# Minibinder design against a YD repeat-containing protein

The target is a YD repeat-containing protein from Pseudomonadota.

Target sequence: MIDDANTIRRYFTTYSGVKLPFKLVSELEAHEIRNRNTFFQGHFDADGVLLGFQKMVYGEVELEHKYTYDADGQLKQAEITDADGEMTSVIIG

Starting binder sequence: DNKIKLSKGKRRIMLQYLRQMIIRMKREGISNEEIFEILLQYLRDMNIDTDTFEHKIIVILAILDNQ

The two are predicted to dock like this:
Amino acid sequence: MIDDANTIRRYFTTYSGVKLPFKLVSELEAHEIRNRNTFFQGHFDADGVLLGFQKMVYGEVELEHKYTYDADGQLKQAEITDADGEMTSVIIG
Amino acid sequence: DNKIKLSKGKRRIMLQYLRQMIIRMKREGISNEEIFEILLQYLRDMNIDTDTFEHKIIVILAILDNQ
């Protein structure tokens, strides 16, 4: 669960690469998302680590990732929910 | 506008095909980045909307890398 009290929300147009966690790219200002049908909203901790994101399509959550990291800062688990509500858990290491 | 959107059942069948292609390509030593681009082009050639499958391909690659 992402703790909103300690997180920073940032917006992006897309992601890059073929790895987990996704690298969100082409950051948007909050006012710029009102004219977009598709965008990503990322939730970051105070250190700038991506805790998770939602891909928004026409106001609906199309994809959600939640990330858990180990003590060394390496991705330990990704919990992924798709538009059909199907959940996948990817364990790293 | 001319892109095909697959039903839920057909998306599952397509994912099975994609998974098998990924397994085969990884066995042949093809990189994850190249596999990703090959599969996206495969879907484009079939006029299938790639947005549905893009992130699922990445998840499959991650699963196979960590087995």

Nothing here is measured in the lab: the structures and the effects on binding are all model predictions.

## Round 1: E54->W

E54->W falls in a much poorer predicted affinity class than the starting design, which serves as the reference. In helix 3 of the binder, E54 rests against target Y15 and hydrogen bonds to it. With tryptophan there, the model cannot place the binder reliably. The indole may be too bulky for a spot that accommodates a slender polar side chain. The edit is dropped.

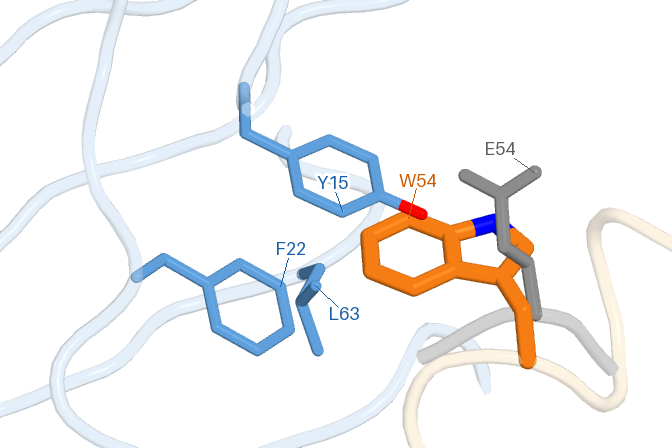
E54->W near target Y15, F22 and L63, with the old side chain in gray, the new one in orange and target residues in blue. These views use one predicted model apiece and draw its polar contacts as dashes; the discussion ignores those that don't recur across predictions.

## Round 2: R12->G, E33->D, D51->Y, I63->V

Predicted affinity after these four edits stands about level with that of the reference. Binder G12 gives up a salt bridge to target E86, and the shorter D33 and V63 only graze target V18 and V90, respectively. Binder E54 also loses its hydrogen bond to target Y15.

In exchange, binder Y51 hydrogen bonds to target K55 and E62, while binder H55, K56 and V59 pick up target H65, D84 and T88, respectively. Gains and losses plausibly cancel, and none of the edits is kept.

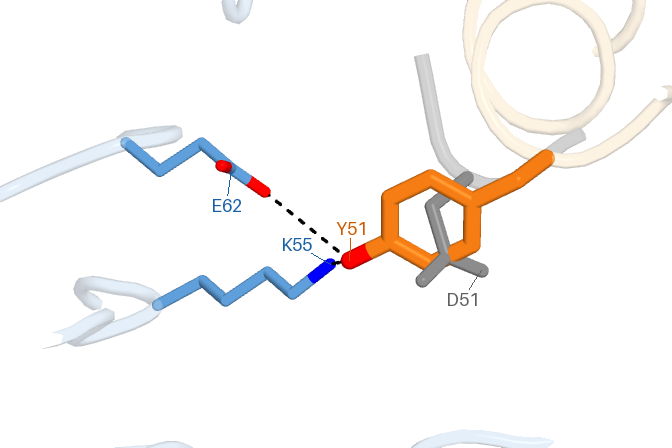
D51->Y with target K55 and E62.

## Round 3: K56->H

For K56->H, the model predicts impaired binding to the target. K56, in helix 3, forms a salt bridge with target D82. Histidine still touches that aspartate but no longer bridges to it. Being shorter and mostly uncharged, it is probably a poorer partner for a carboxylate. The reference keeps its lysine.

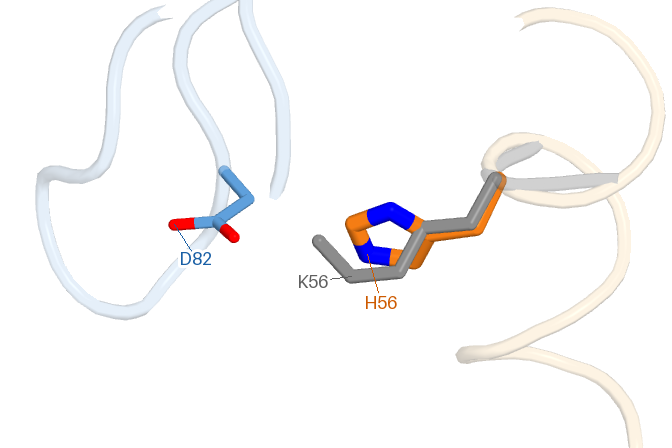
K56->H with target D82.

## Round 4: L61->F

L61->F moves the design into a better predicted affinity class. L61 lies in helix 3 without any lasting contact with the target, whereas phenylalanine reaches target V18, a loop residue already touched by binder E33, F36 and I58. The longer, flat side chain likely buries more of this hydrophobic spot. The variant becomes the reference.

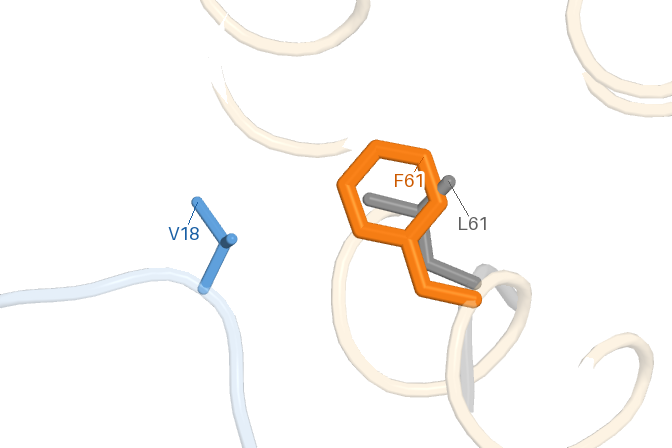
L61->F with target V18.

## Round 5: S7->K, E54->Q

Computed affinity after S7->K and E54->Q stands above that of the reference. Binder position 7, in a loop, engages the target neither before nor after. Q54 preserves the hydrogen bond to target Y15 and also lies against that residue, while binder H55 gains a backbone hydrogen bond to it.

A neutral amide may settle more easily beside the aromatic ring, although the effects of the two edits are not separated. Both enter the reference.

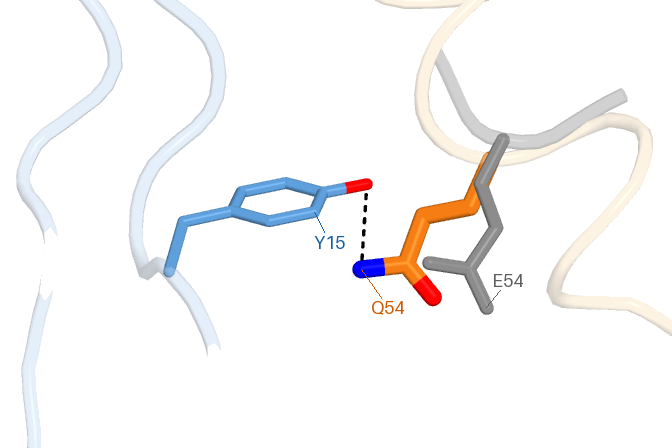
E54->Q with target Y15.

## Round 6: T52->S

The model output for T52->S is essentially unaltered binding. The position lies in the binder loop just before helix 3, and neither residue holds a contact with the target. Serine keeps the hydroxyl and sheds a methyl group that appears to matter little. The reference retains T52.

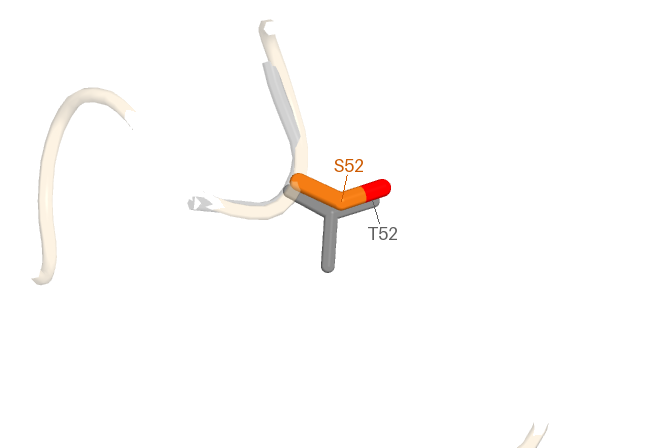
T52->S, with no target residue near enough to draw.

## Round 7: K56->M, N66->H

With K56->M and N66->H, the predicted affinity class drops sharply. Both edits lie in helix 3. Uncharged M56 loses the salt bridge to target D82 and finds no other stable partner. H66 stays against target I92 but lacks the hydrogen bond that asparagine makes to the backbone of target G93.

Around target Y15, the packing of binder Q54 and the backbone hydrogen bond of binder H55 also disappear. The lost polar contacts are a likely cause, but this round alone cannot divide the cost between the edits. Neither is kept.

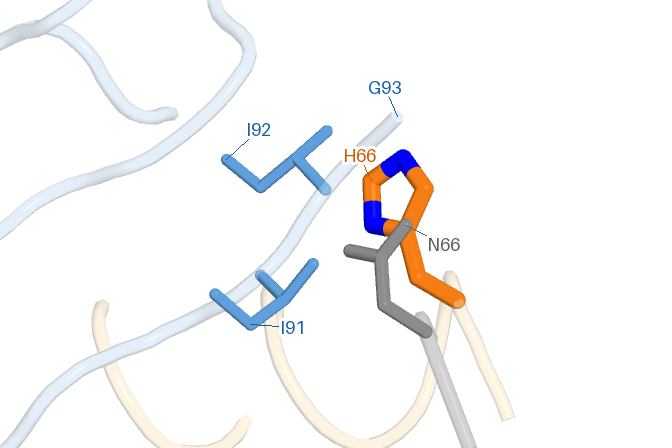
N66->H with target I91, I92 and G93.

## Round 8: H55->M

Modelled affinity after H55->M stands far below that of the reference. H55, early in helix 3, sits against target F22 and L63 and has a backbone hydrogen bond to target Y15. Methionine loses that bond while touching a wider patch: target Y15, F22, F40, F53 and L63.

Meanwhile, binder Q54 stops packing against target Y15, and binder F61 against target V18. Fitting methionine into the patch may shift the helix at its neighbours' expense, a reminder to judge the whole interface. The edit is discarded.

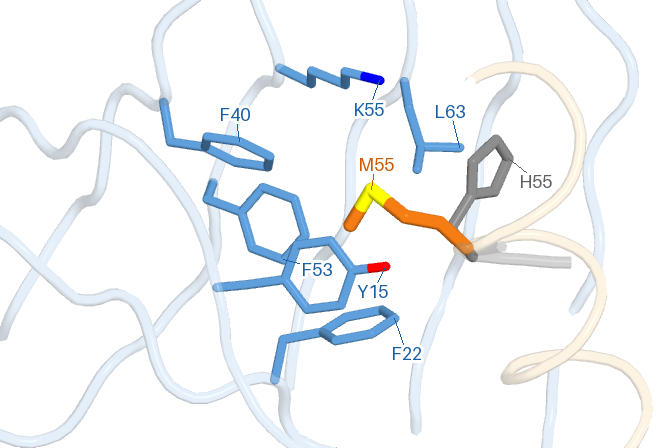
H55->M with target Y15, F22, F40, F53, K55 and L63.

## Round 9: T52->S, N66->H

The model predicts impaired binding for T52->S with N66->H. Binder position 52 remains out of contact. H66 again keeps target I92 but loses the bond to the backbone of target G93, and binder H55 again loses its backbone bond to target Y15.

Since T52->S alone is neutral, N66->H is the probable cause. The steeper fall in round 7 then suggests that K56->M carries a cost of its own there. The reference is unchanged.

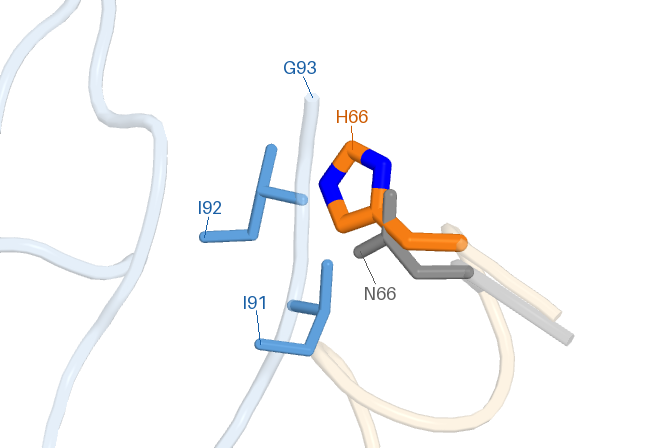
N66->H beside target I91, I92 and G93.

## Round 10: F53->L

F53->L leaves the predicted affinity class about the same. At the start of binder helix 3, neither side chain makes a persistent contact with the target. The backbone hydrogen bond between binder H55 and target Y15 disappears with no evident penalty, so its loss alone is unlikely to explain the earlier declines. The edit is not adopted in this round.

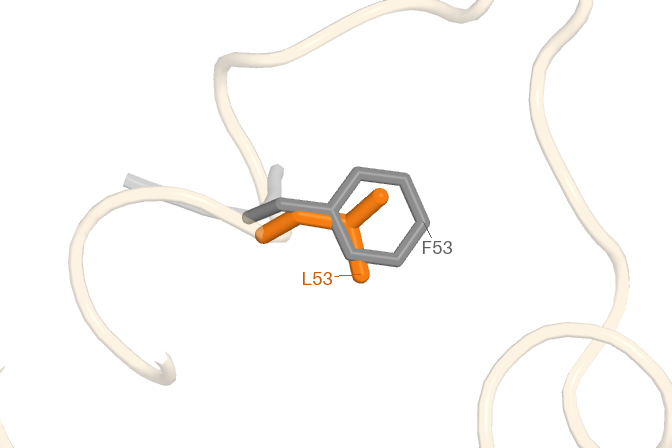
Binder F53->L, with no target residue close enough to show.

## Round 11: D1->N, F53->L, H55->P, I63->Q

Predicted affinity after these four edits stands above that of the reference. Binder positions 1 and 53 stay out of contact. P55 keeps the packing against target F22 and L63 without the backbone bond to target Y15. Q63 only brushes target T88 and V90, where isoleucine rests on the latter, and binder Q54 loosens from target Y15.

These contacts do not explain the gain. Proline often suits the first turn of a helix and may stiffen it, but no single edit can be credited. All four pass into the new reference.

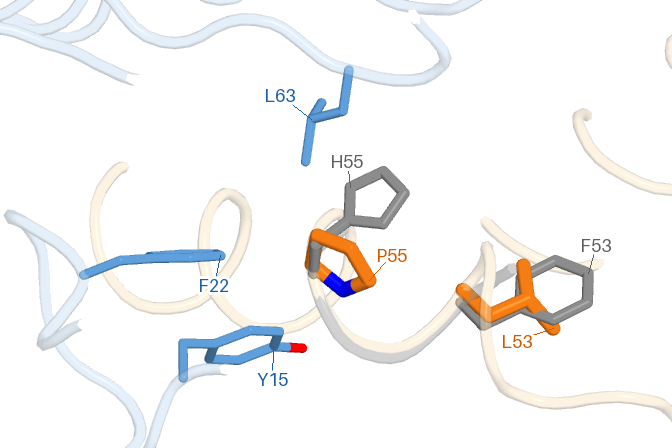
Binder H55->P and F53->L with target Y15, F22 and L63.

## Round 12: Q54->K

For Q54->K, the model output is severely impaired binding. Glutamine and lysine both make only glancing contact with target Y15, so the contacts leave the drop unexplained. Charge is one possibility: a positive residue is generally unfavorable at the N-terminal end of a helix, where this one sits. Q54 stays in the reference.

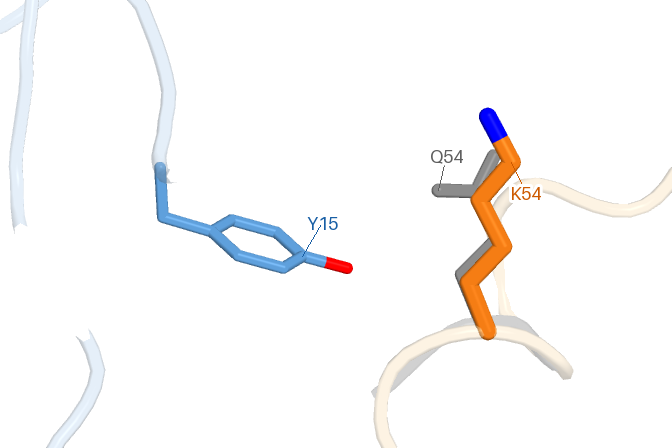
Q54->K with target Y15.

## Round 13: D51->E, A62->Q

D51->E with A62->Q lands in a far poorer predicted affinity class. In the reference, loop residue D51 just reaches target K55, and A62 in helix 3 fits against target L20. The variant has no dependable bound arrangement from which to read new contacts. A larger, polar glutamine may crowd the leucine, though D51->E could contribute too. Both edits are dropped.

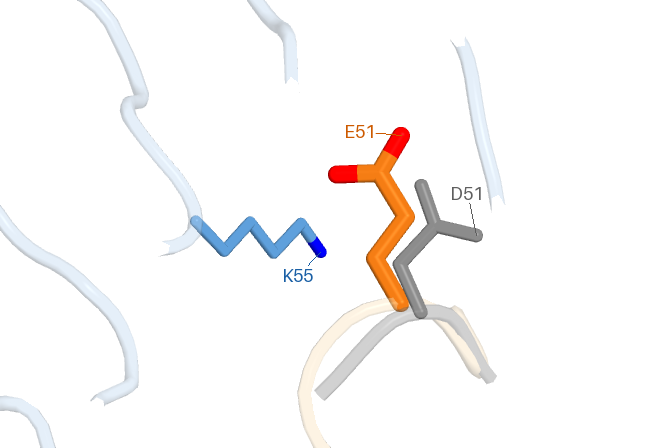
D51->E near target K55, with the variant overlaid on the reference pose.

## Round 14: K3->P

Expected affinity after K3->P stands roughly level with that of the reference. This position in the binder's N-terminal loop has no regular partner on the target in either form. Elsewhere, binder D51 gains a salt bridge to target K55 but also approaches the like charge of target E62. Attraction and repulsion may offset each other, and the edit is not carried forward.

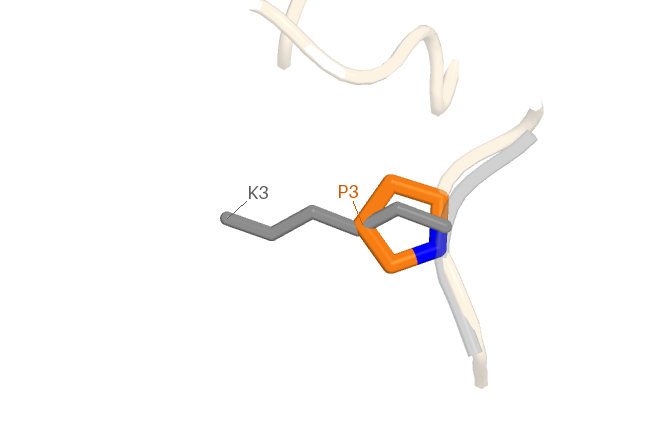
K3->P, with no target residue within drawing range.

## Round 15: E33->R

The model predicts weaker binding for E33->R. From helix 2, E33 leans on target V18, presumably through the nonpolar stem of its side chain. Arginine merely skims target G17 and V18, so its extra length brings no extra packing. Looser cover of the valine or the reversed charge could account for the decline. The reference keeps E33.

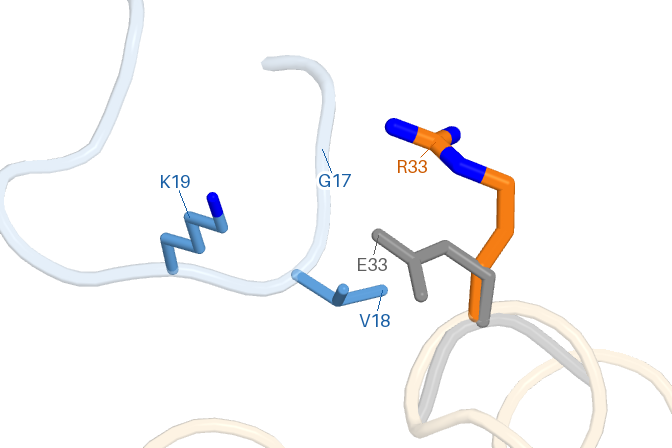
E33->R with target G17, V18 and K19.

## Round 16: F61->W

The predicted affinity class for F61->W is heavily compromised. F61 lies against target V18, but with tryptophan the model finds no convincing way to dock the binder. Together with round 4, this suggests a size window at this helix 3 position: leucine falls short, phenylalanine fits, and the fused rings of tryptophan are too large or unsuitably shaped. F61 is retained.

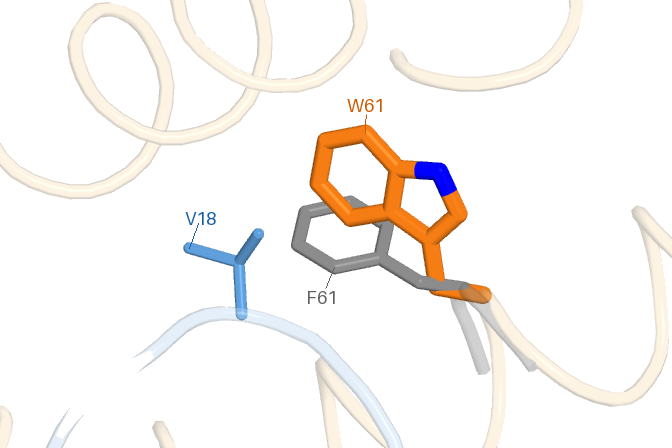
F61->W with target V18.

## Round 17: R27->K, T52->S, Q54->D, K56->M

Computed affinity after these four edits stands about level with that of the reference. Binder position 27 in helix 1 is out of contact, and position 52 touches the target only lightly. M56 trades the salt bridge to target D82 for faint contact with target L63 and I80, and binder K8 loses its bridge to target E86.

On the other side of the balance, D54 hydrogen bonds to and packs against target Y15, and binder D51 gains a backbone hydrogen bond to target K55. These gains may mask the lost bridges, so the result does not show that K56->M is harmless. No edit is kept.

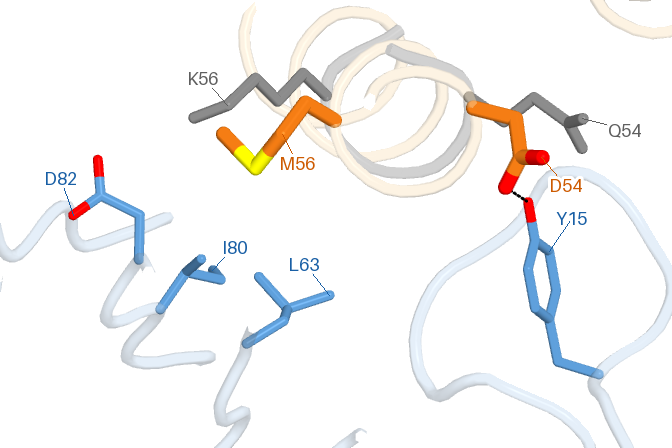
K56->M and Q54->D with target Y15, L63, I80 and D82.

## Round 18: K8->W, R11->H, V59->I, N66->M

The model output for this set is greatly impaired binding. In the reference, helix 1 residues K8 and R11 form salt bridges with target E86 and D84, respectively. Binder V59 rests on target I80, and binder N66 holds target I92 and G93.

The variant cannot be positioned with confidence. Removing two positive charges and a hydrogen-bonding amide is a plausible cause, and the larger I59 might add crowding, but none is tested alone. The set is discarded.

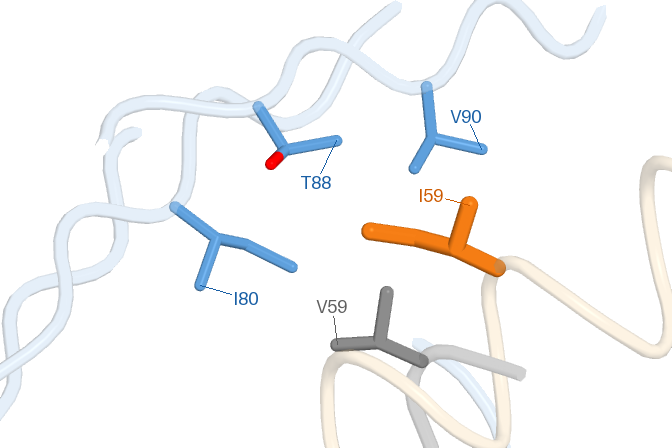
V59->I with target I80, T88 and V90.

## Round 19: A62->L

A62->L falls in a much lower predicted affinity class. The methyl group of A62 sits against target L20, and with leucine in its place no trustworthy complex emerges. Polar glutamine in round 13 accompanies the same result as nonpolar leucine here, which points to size as the problem. Helix 3 probably lies too close to the target to admit either. The reference keeps A62.

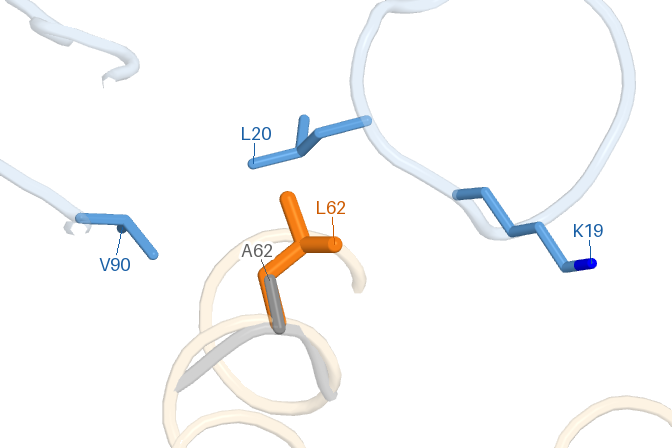
A62->L near target K19, L20 and V90, with the variant overlaid on the reference pose.

## The final design and what the predictions favor

The best design overall comes from round 11. It carries D1->N, S7->K, F53->L, E54->Q, H55->P, L61->F and I63->Q. Its predicted binding is far better than that of the starting design, and its interface is modelled with confidence.

Final sequence: NNKIKLKKGKRRIMLQYLRQMIIRMKREGISNEEIFEILLQYLRDMNIDTDTLQPKIIVIFAQLDNQ

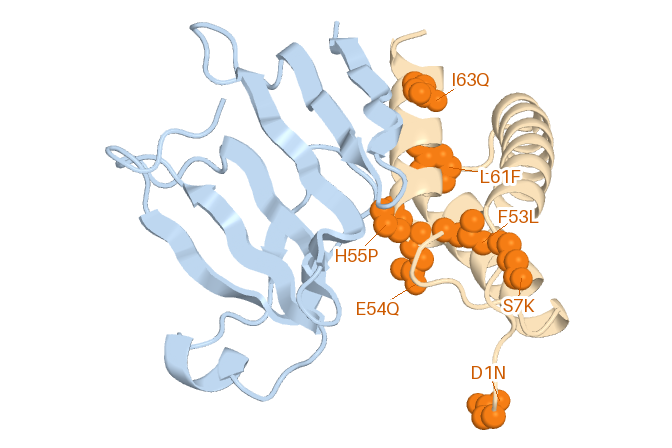
The whole final complex, with the target in pale blue, the binder in pale orange and side chains that differ from the start as orange spheres.

The predictions favor a closely fitted nonpolar face on binder helix 3. Binder I58 lies against target Y15, V18, K19 and F22, binder P55 against target F22 and L63, and binder V59 against target I80. Position 61 does best with phenylalanine, which joins binder E33 and F36 around target V18, while position 62 suits a small alanine opposite target L20. Binder I58 and F36 are never edited, so their importance is inferred from contacts alone.

Around that face, the predictions favor positive side chains opposite the target's acidic stretch: binder K56 for target D82, binder R11 for target D84, and binder K8 and R12 for target E86. Asparagine at binder position 66 supplies a hydrogen bond to the backbone of target G93. Position 54, beside target Y15, accepts a modest polar side chain, either neutral or acidic.

The edits to avoid, by the same predictions, are larger residues at binder position 62, tryptophan at 54 or 61, lysine at 54, methionine at 55, arginine at 33, and any that give up the salt bridges or the hydrogen bond at 66 without compensation.